Client: The target is a DUF4142 domain-containing protein from Cytophagales.

Target sequence: MKRLLIFTLTMLSISSVIMAQSESENITEIIDELTSKWDGEAVNLGKYEGLSEYCQNRTYRVEMVRLLNKIHHYDTVLYQTVKAKYDESSDQEAKATLDDIEHVEEKYTTKSFLDFLHKECNKFNDVEKNYGKKGGSKYIKETESLEKEAGKYIEVITQRIDLIDEHVHHLSDL

Starting minibinder: GIKLEEVESVEDLKELFDQMGVDFDEFVENSKGKSFVDVYSYFFAYAKLSYESSDSIDDFEEYYQHAFEKAKILFKYIKEQE

Predicted complex (target, then binder):
Amino acid sequence: MKRLLIFTLTMLSISSVIMAQSESENITEIIDELTSKWDGEAVNLGKYEGLSEYCQNRTYRVEMVRLLNKIHHYDTVLYQTVKAKYDESSDQEAKATLDDIEHVEEKYTTKSFLDFLHKECNKFNDVEKNYGKKGGSKYIKETESLEKEAGKYIEVITQRIDLIDEHVHHLSDL
Amino acid sequence: GIKLEEVESVEDLKELFDQMGVDFDEFVENSKGKSFVDVYSYFFAYAKLSYESSDSIDDFEEYYQHAFEKAKILFKYIKEQE
Repeated sequence: MKRLLIFTLTMLSISSVIMAQSESENITEIIDELTSKWDGEAVNLGKYEGLSEYCQNRTYRVEMVRLLNKIHHYDTVLYQTVKAKYDESSDQEAKATLDDIEHVEEKYTTKSFLDFLHKECNKFNDVEKNYGKKGGSKYIKETESLEKEAGKYIEVITQRIDLIDEHVHHLSDL
Repeated sequence: GIKLEEVESVEDLKELFDQMGVDFDEFVENSKGKSFVDVYSYFFAYAKLSYESSDSIDDFEEYYQHAFEKAKILFKYIKEQE
């Protein structure tokens, strides 16, 4: 029976459960497992084809929510792993990694991305309702503004994937 | 209907998938050979999108934990079908 459960604990608090208490050898195994799973998942943004396609196509929304869920999962596991490493050894690189994770979470949480995309789709739908014929200059201006705003969030998602990859591979070198 | 936290069996999962408008047998077949994280992420996405209008910010982590726990039931069933 596996006793190591991965529960989502974020900045809110946890759980529980039976988390493995780490000895030094157990931390190394946990880091190796995390690295192997992360590399095997090959997490990437895929194709983001714009807000119009995202908002009007359930498949694209499912894929984006799925991606955000994977990012959230690995953020959580990475944080817990790095925190265990820091608690065990007071490793200053582990501390720096925790600070990086916390700093990104202060700006943009996975929850805020989900909420943002939902709100953007509501705004896009309002623009369609109000200006429903294409080609009008106000329709173009409003949709381009929404696309630019969404594009900034998509860039942050990419940056978070890159940060997880960097942190995971840095820890496996220790 | 059935709520995510009320799922305790494969039969409950079938009811939930019907609620979500997702073909359960097709999902299981398409999920064979995939990792837990991949199966869980699809499950979470469908469940989350099915409750878009009812979800609150304050419930996100509790919802995430329920989805993770119930995905274990789903994943076990998928592996039994392989």

Consultant: The structures and binding effects discussed here are inferred by computation, not measured.

Client: How does the binder edit V22M fare?

Consultant: Predicted affinity decreases relative to the starting design, our reference. V22 sits in a loop and only grazes the target's R58. With methionine, the model cannot place the binder reliably, which so faint a contact does not explain.

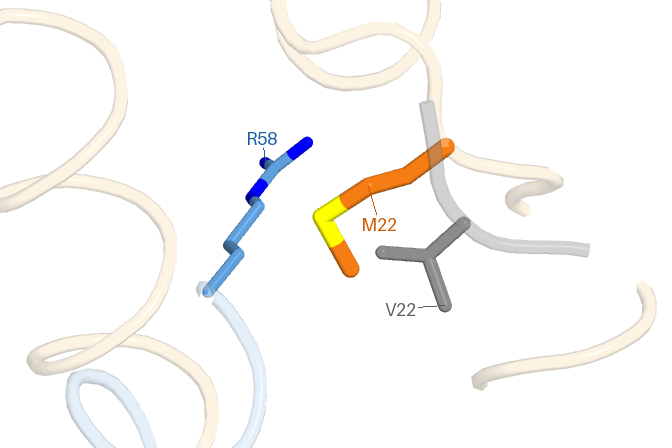
V22M beside target R58, with the old side chain gray, the new one orange and target residues blue. Here and below, any dashes link polar atoms that lie close in one sampled model; the description keeps to bonds found in a majority of the models.

Client: What about E52P, in another loop?

Consultant: It comes out behind in the prediction. E52 rests against the target's H118, and the proline design has no dependable binding mode. Proline may restrict the loop's shape as well as remove that contact.

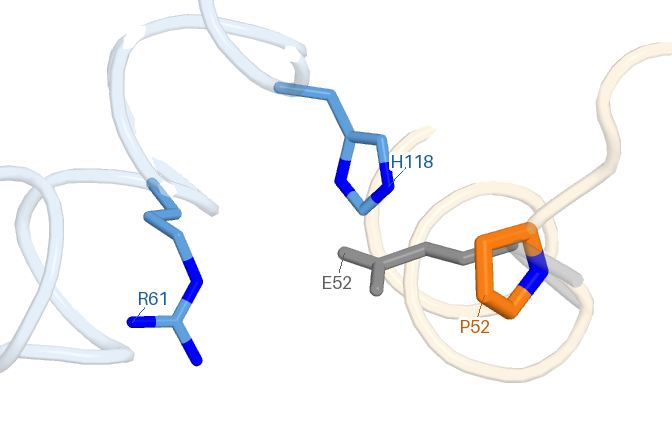
E52P with target R61 and H118.

Client: And E61M, in helix 4?

Consultant: That is predicted to diminish binding. E61 hydrogen-bonds to the target's T10 and H72. Methionine is a poor partner for such bonds, which may be why the binder's placement becomes uncertain.

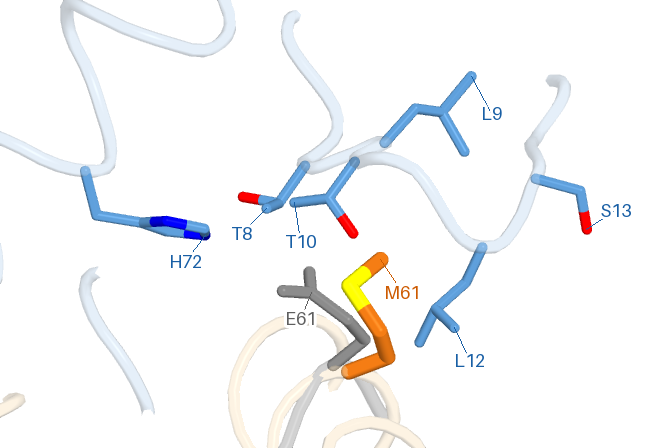
E61M laid onto the reference pose, with target residues including T10 and H72.

Client: What does Y42F do in helix 3?

Consultant: Predicted binding is reduced. Y42 lies against the target's V62, E63 and R66 and hydrogen-bonds to E63. Phenylalanine keeps the ring without the hydroxyl, and no convincing complex emerges, suggesting that a ring here needs its polar anchor.

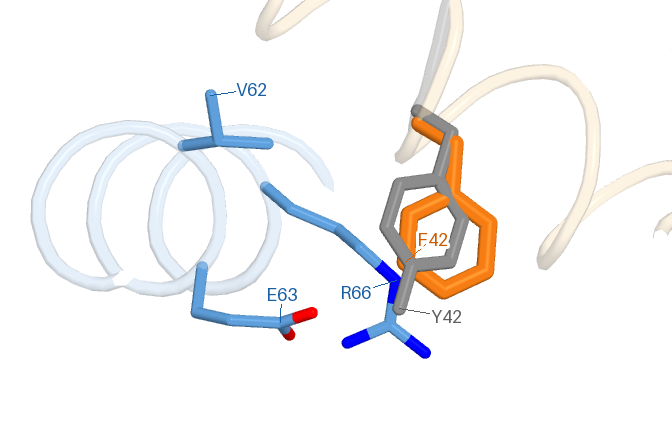
Y42F laid onto the reference pose, with target V62, E63 and R66.

Client: How about D38E, on the same helix?

Consultant: This design is less likely to bind, by the model. D38 forms salt bridges with the target's R66 and K70, close to the target's negatively charged E41. Glutamate keeps the charge, yet the docking becomes unreliable. Its extra length may fit poorly among those charges.

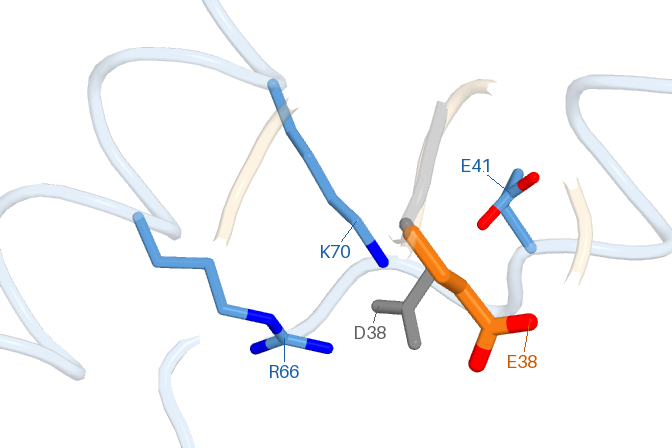
D38E superimposed on the reference pose, with target E41, R66 and K70.

Client: And F44H, also in helix 3?

Consultant: Predicted affinity decreases. F44 presses against the target's V65 and N69, whereas the histidine design finds no clear seat. A smaller, more polar ring probably covers that valine less well.

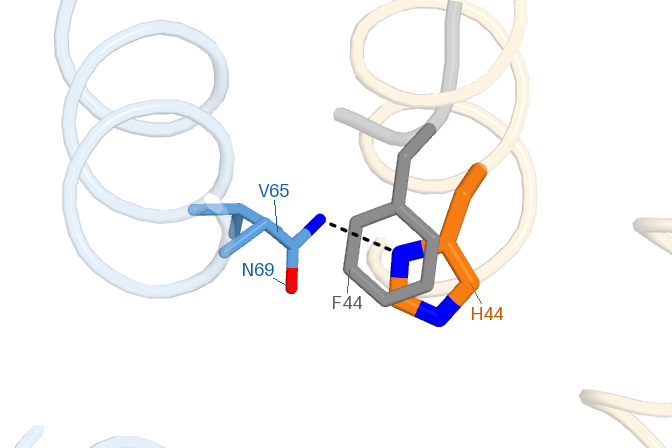
F44H with target V65 and N69.

Client: What happens with Y42I?

Consultant: It comes out behind in the prediction, with no trustworthy pose. Isoleucine cannot replace tyrosine's hydrogen bond to the target's E63, and its branched hydrocarbon may suit these charged surroundings poorly.

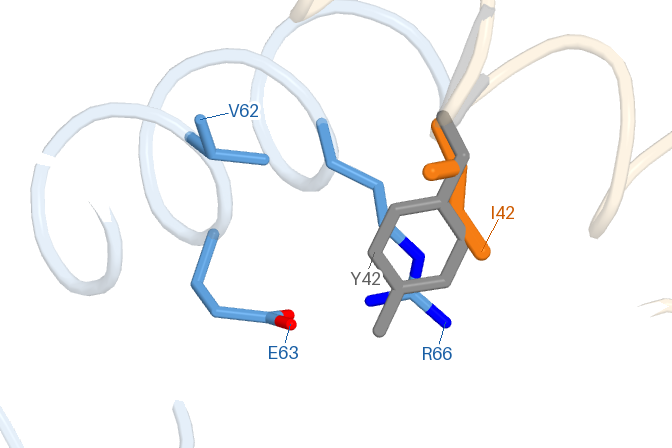
Y42I laid onto the reference pose, with target V62, E63 and R66.

Client: And Y42S?

Consultant: Predicted affinity increases, and this design becomes the reference. Serine gives up tyrosine's packing and its bond to the target's E63, and instead hydrogen-bonds to the target's R66. The binder shifts, and its M20 loses a backbone hydrogen bond to the target's R58. Being both small and polar, unlike phenylalanine or isoleucine, serine may let helix 3 settle differently while keeping a polar contact.

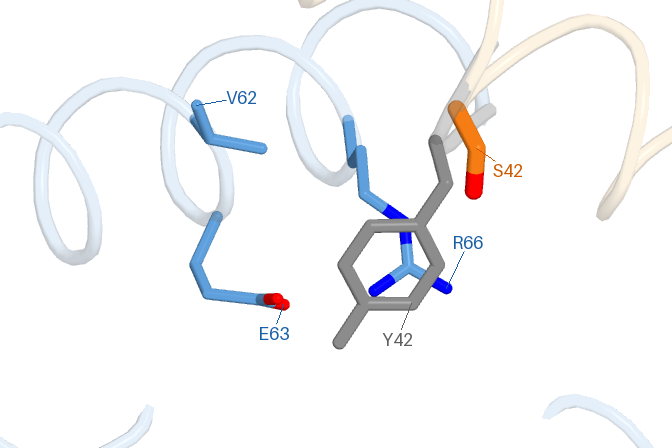
Y42S with target V62, E63 and R66.

Client: From there, what does S42N do?

Consultant: Predicted binding is sharply reduced, so S42 stays. Where serine bonds to the target's R66, asparagine leaves the whole arrangement in doubt. Polarity alone seems insufficient, and the side chain's size and geometry probably matter too.

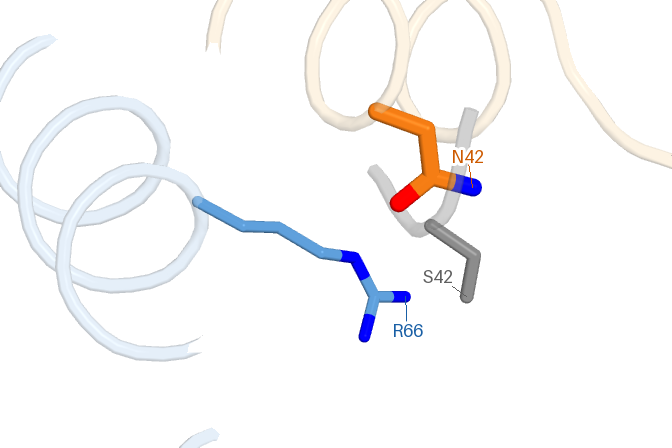
S42N with target R66.

Client: How does K48V, further along helix 3, compare?

Consultant: It is predicted to boost binding greatly, and joins Y42S in the reference. K48 lies against the target's V65, while valine only brushes the target's L114. The binder moves, and its loop gains a hydrogen bond from S54 to target D115 and a salt bridge from D55 to target K111, although D55 also nears the like-charged D115. Removing a long, charged side chain may permit this new seating, since valine itself makes little contact.

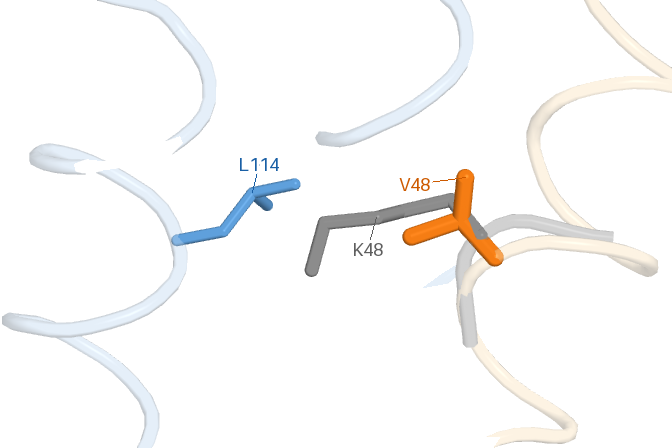
K48V with target L114, the previous binder laid onto the new pose.

Client: What about F44Y?

Consultant: That design comes out far behind in the prediction. Tyrosine still contacts the target's V65 and N69, but the pose shifts. The binder's F36 gains contact with target Q21, while the binder's S35, Y40 and S54 lose their hydrogen bonds to target E41, N69 and D115, respectively. The added hydroxyl may be hard to accommodate. Together with F44H, this suggests a preference for a nonpolar ring.

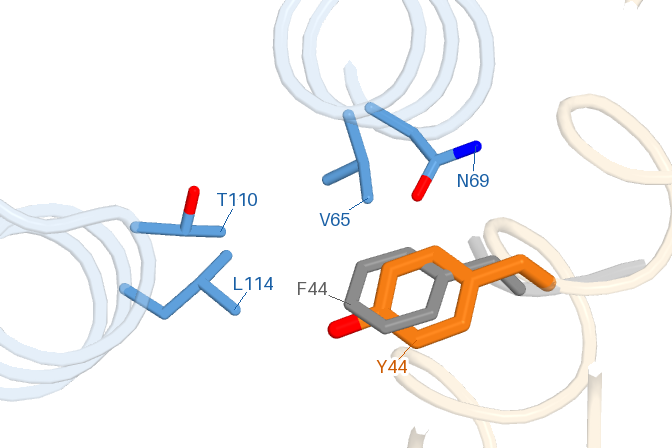
F44Y with target V65, N69, T110 and L114.

Client: And F60D, in helix 4?

Consultant: Predicted affinity decreases. F60 nestles against the target's T110, K111 and L114. Aspartate still touches K111 and hydrogen-bonds to its backbone, but the other packing disappears, as do the contacts of binder S54 and D55 with target D115 and K111. A small charged group seems a poor substitute for a broad hydrophobic face.

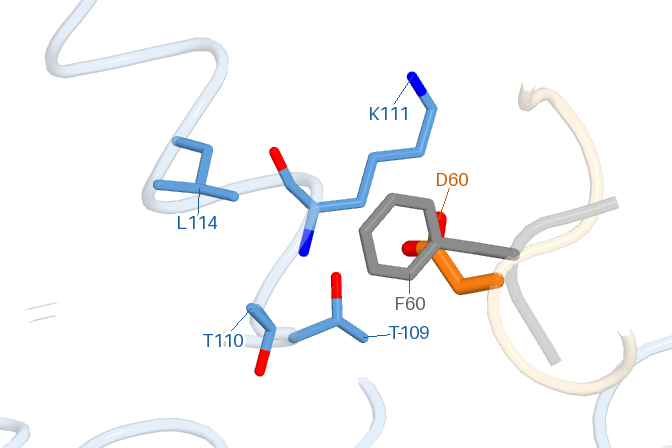
F60D with target T109, T110, K111 and L114.

Client: What is the effect of the loop edit I57Q?

Consultant: By the model, this design is much less likely to bind. I57 has no consistent contact with the target. Glutamine reaches the target's K111, but binder S54 and D55 again lose their contacts. Isoleucine may help shape the loop, or glutamine may compete with D55 for that lysine.

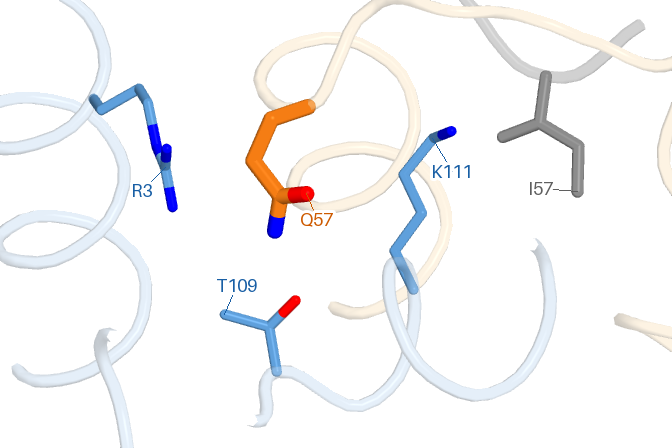
I57Q with target R3, T109 and K111, the previous binder laid onto the new pose.

Client: How does Y64R fare in helix 4?

Consultant: Predicted binding is improved, and the edit is carried into the reference. Y64 leans on the target's H72 and T110 and hydrogen-bonds to T110. Arginine keeps that bond and the H72 contact, and adds a hydrogen bond to the target's N69, while the binder's Y40 loses its own bond to N69. A long, flexible side chain with several hydrogen-bond donors seems well suited to spanning these polar residues.

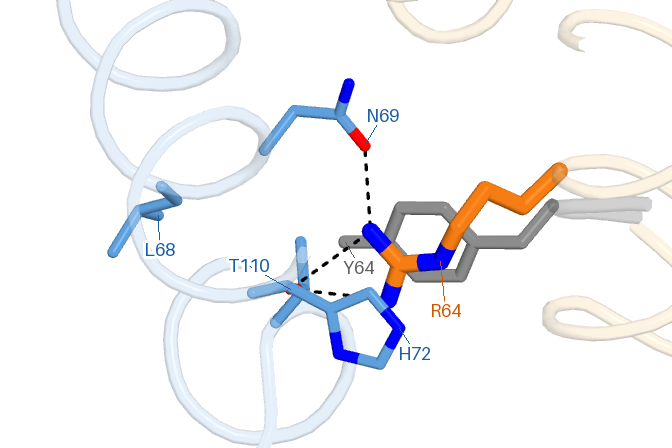
Y64R with target L68, N69, H72 and T110.

Client: And R64A?

Consultant: It is predicted to diminish binding substantially, so R64 stays. Alanine makes no lasting contact with the target. Losing arginine's bonds to target N69 and T110, along with its packing against H72, probably accounts for the drop.

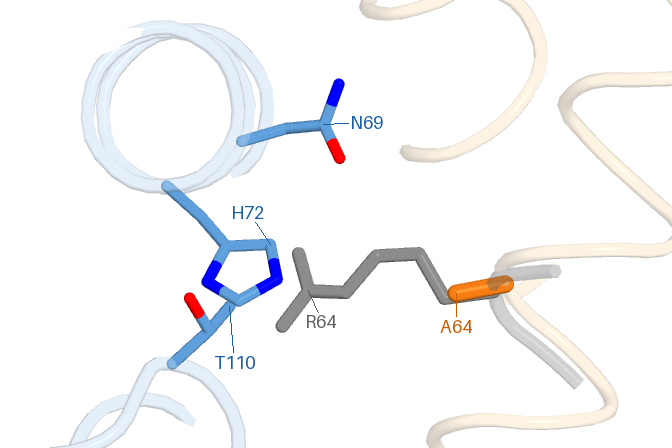
R64A with target N69, H72 and T110.

Client: Which design ranks highest overall?

Consultant: Y42S/K48V/Y64R comes out far ahead of the start in the prediction, with a confidently modelled interface.

Its sequence is: GIKLEEVESVEDLKELFDQMGVDFDEFVENSKGKSFVDVYSSFFAYAVLSYESSDSIDDFEEYRQHAFEKAKILFKYIKEQE

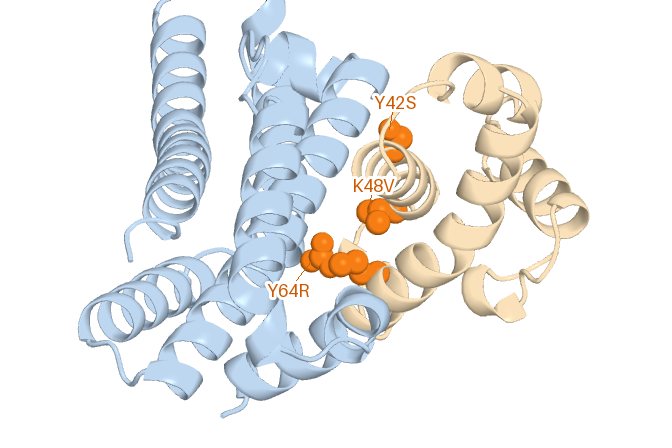
The whole Y42S/K48V/Y64R complex, with the target pale blue, the binder pale orange and the side chains that differ from the start as orange spheres.

Client: What does this target want from a binder?

Consultant: The predictions favor a binder whose helix 3 lies along the target's helical surface from R58 to H73. On the binder, F44, A45, Y46 and L49 cover the patch around target V62 and V65, and V37 meets target H73. Short polar side chains supply the rest: D38 pairs with target R66 and K70, while S35, S41 and S42 hydrogen-bond to target E41, N69 and R66, respectively.

They also favor engaging the target's stretch from T110 to H118. That means valine over lysine at binder position 48, a hydrophobic ring at 60, and a loop that keeps I57 and presents S54 and D55 to target D115 and K111. Arginine at binder position 64 links the two target surfaces.

The edits to avoid, by the model, are a longer acid at 38, a polar ring at 44, phenylalanine, isoleucine or asparagine at 42, aspartate at 60, glutamine at 57 and alanine at 64. V22M, E52P and E61M are also disfavored, though they are assessed only in the starting design. Each new contact is best weighed against what the rest of the predicted interface loses.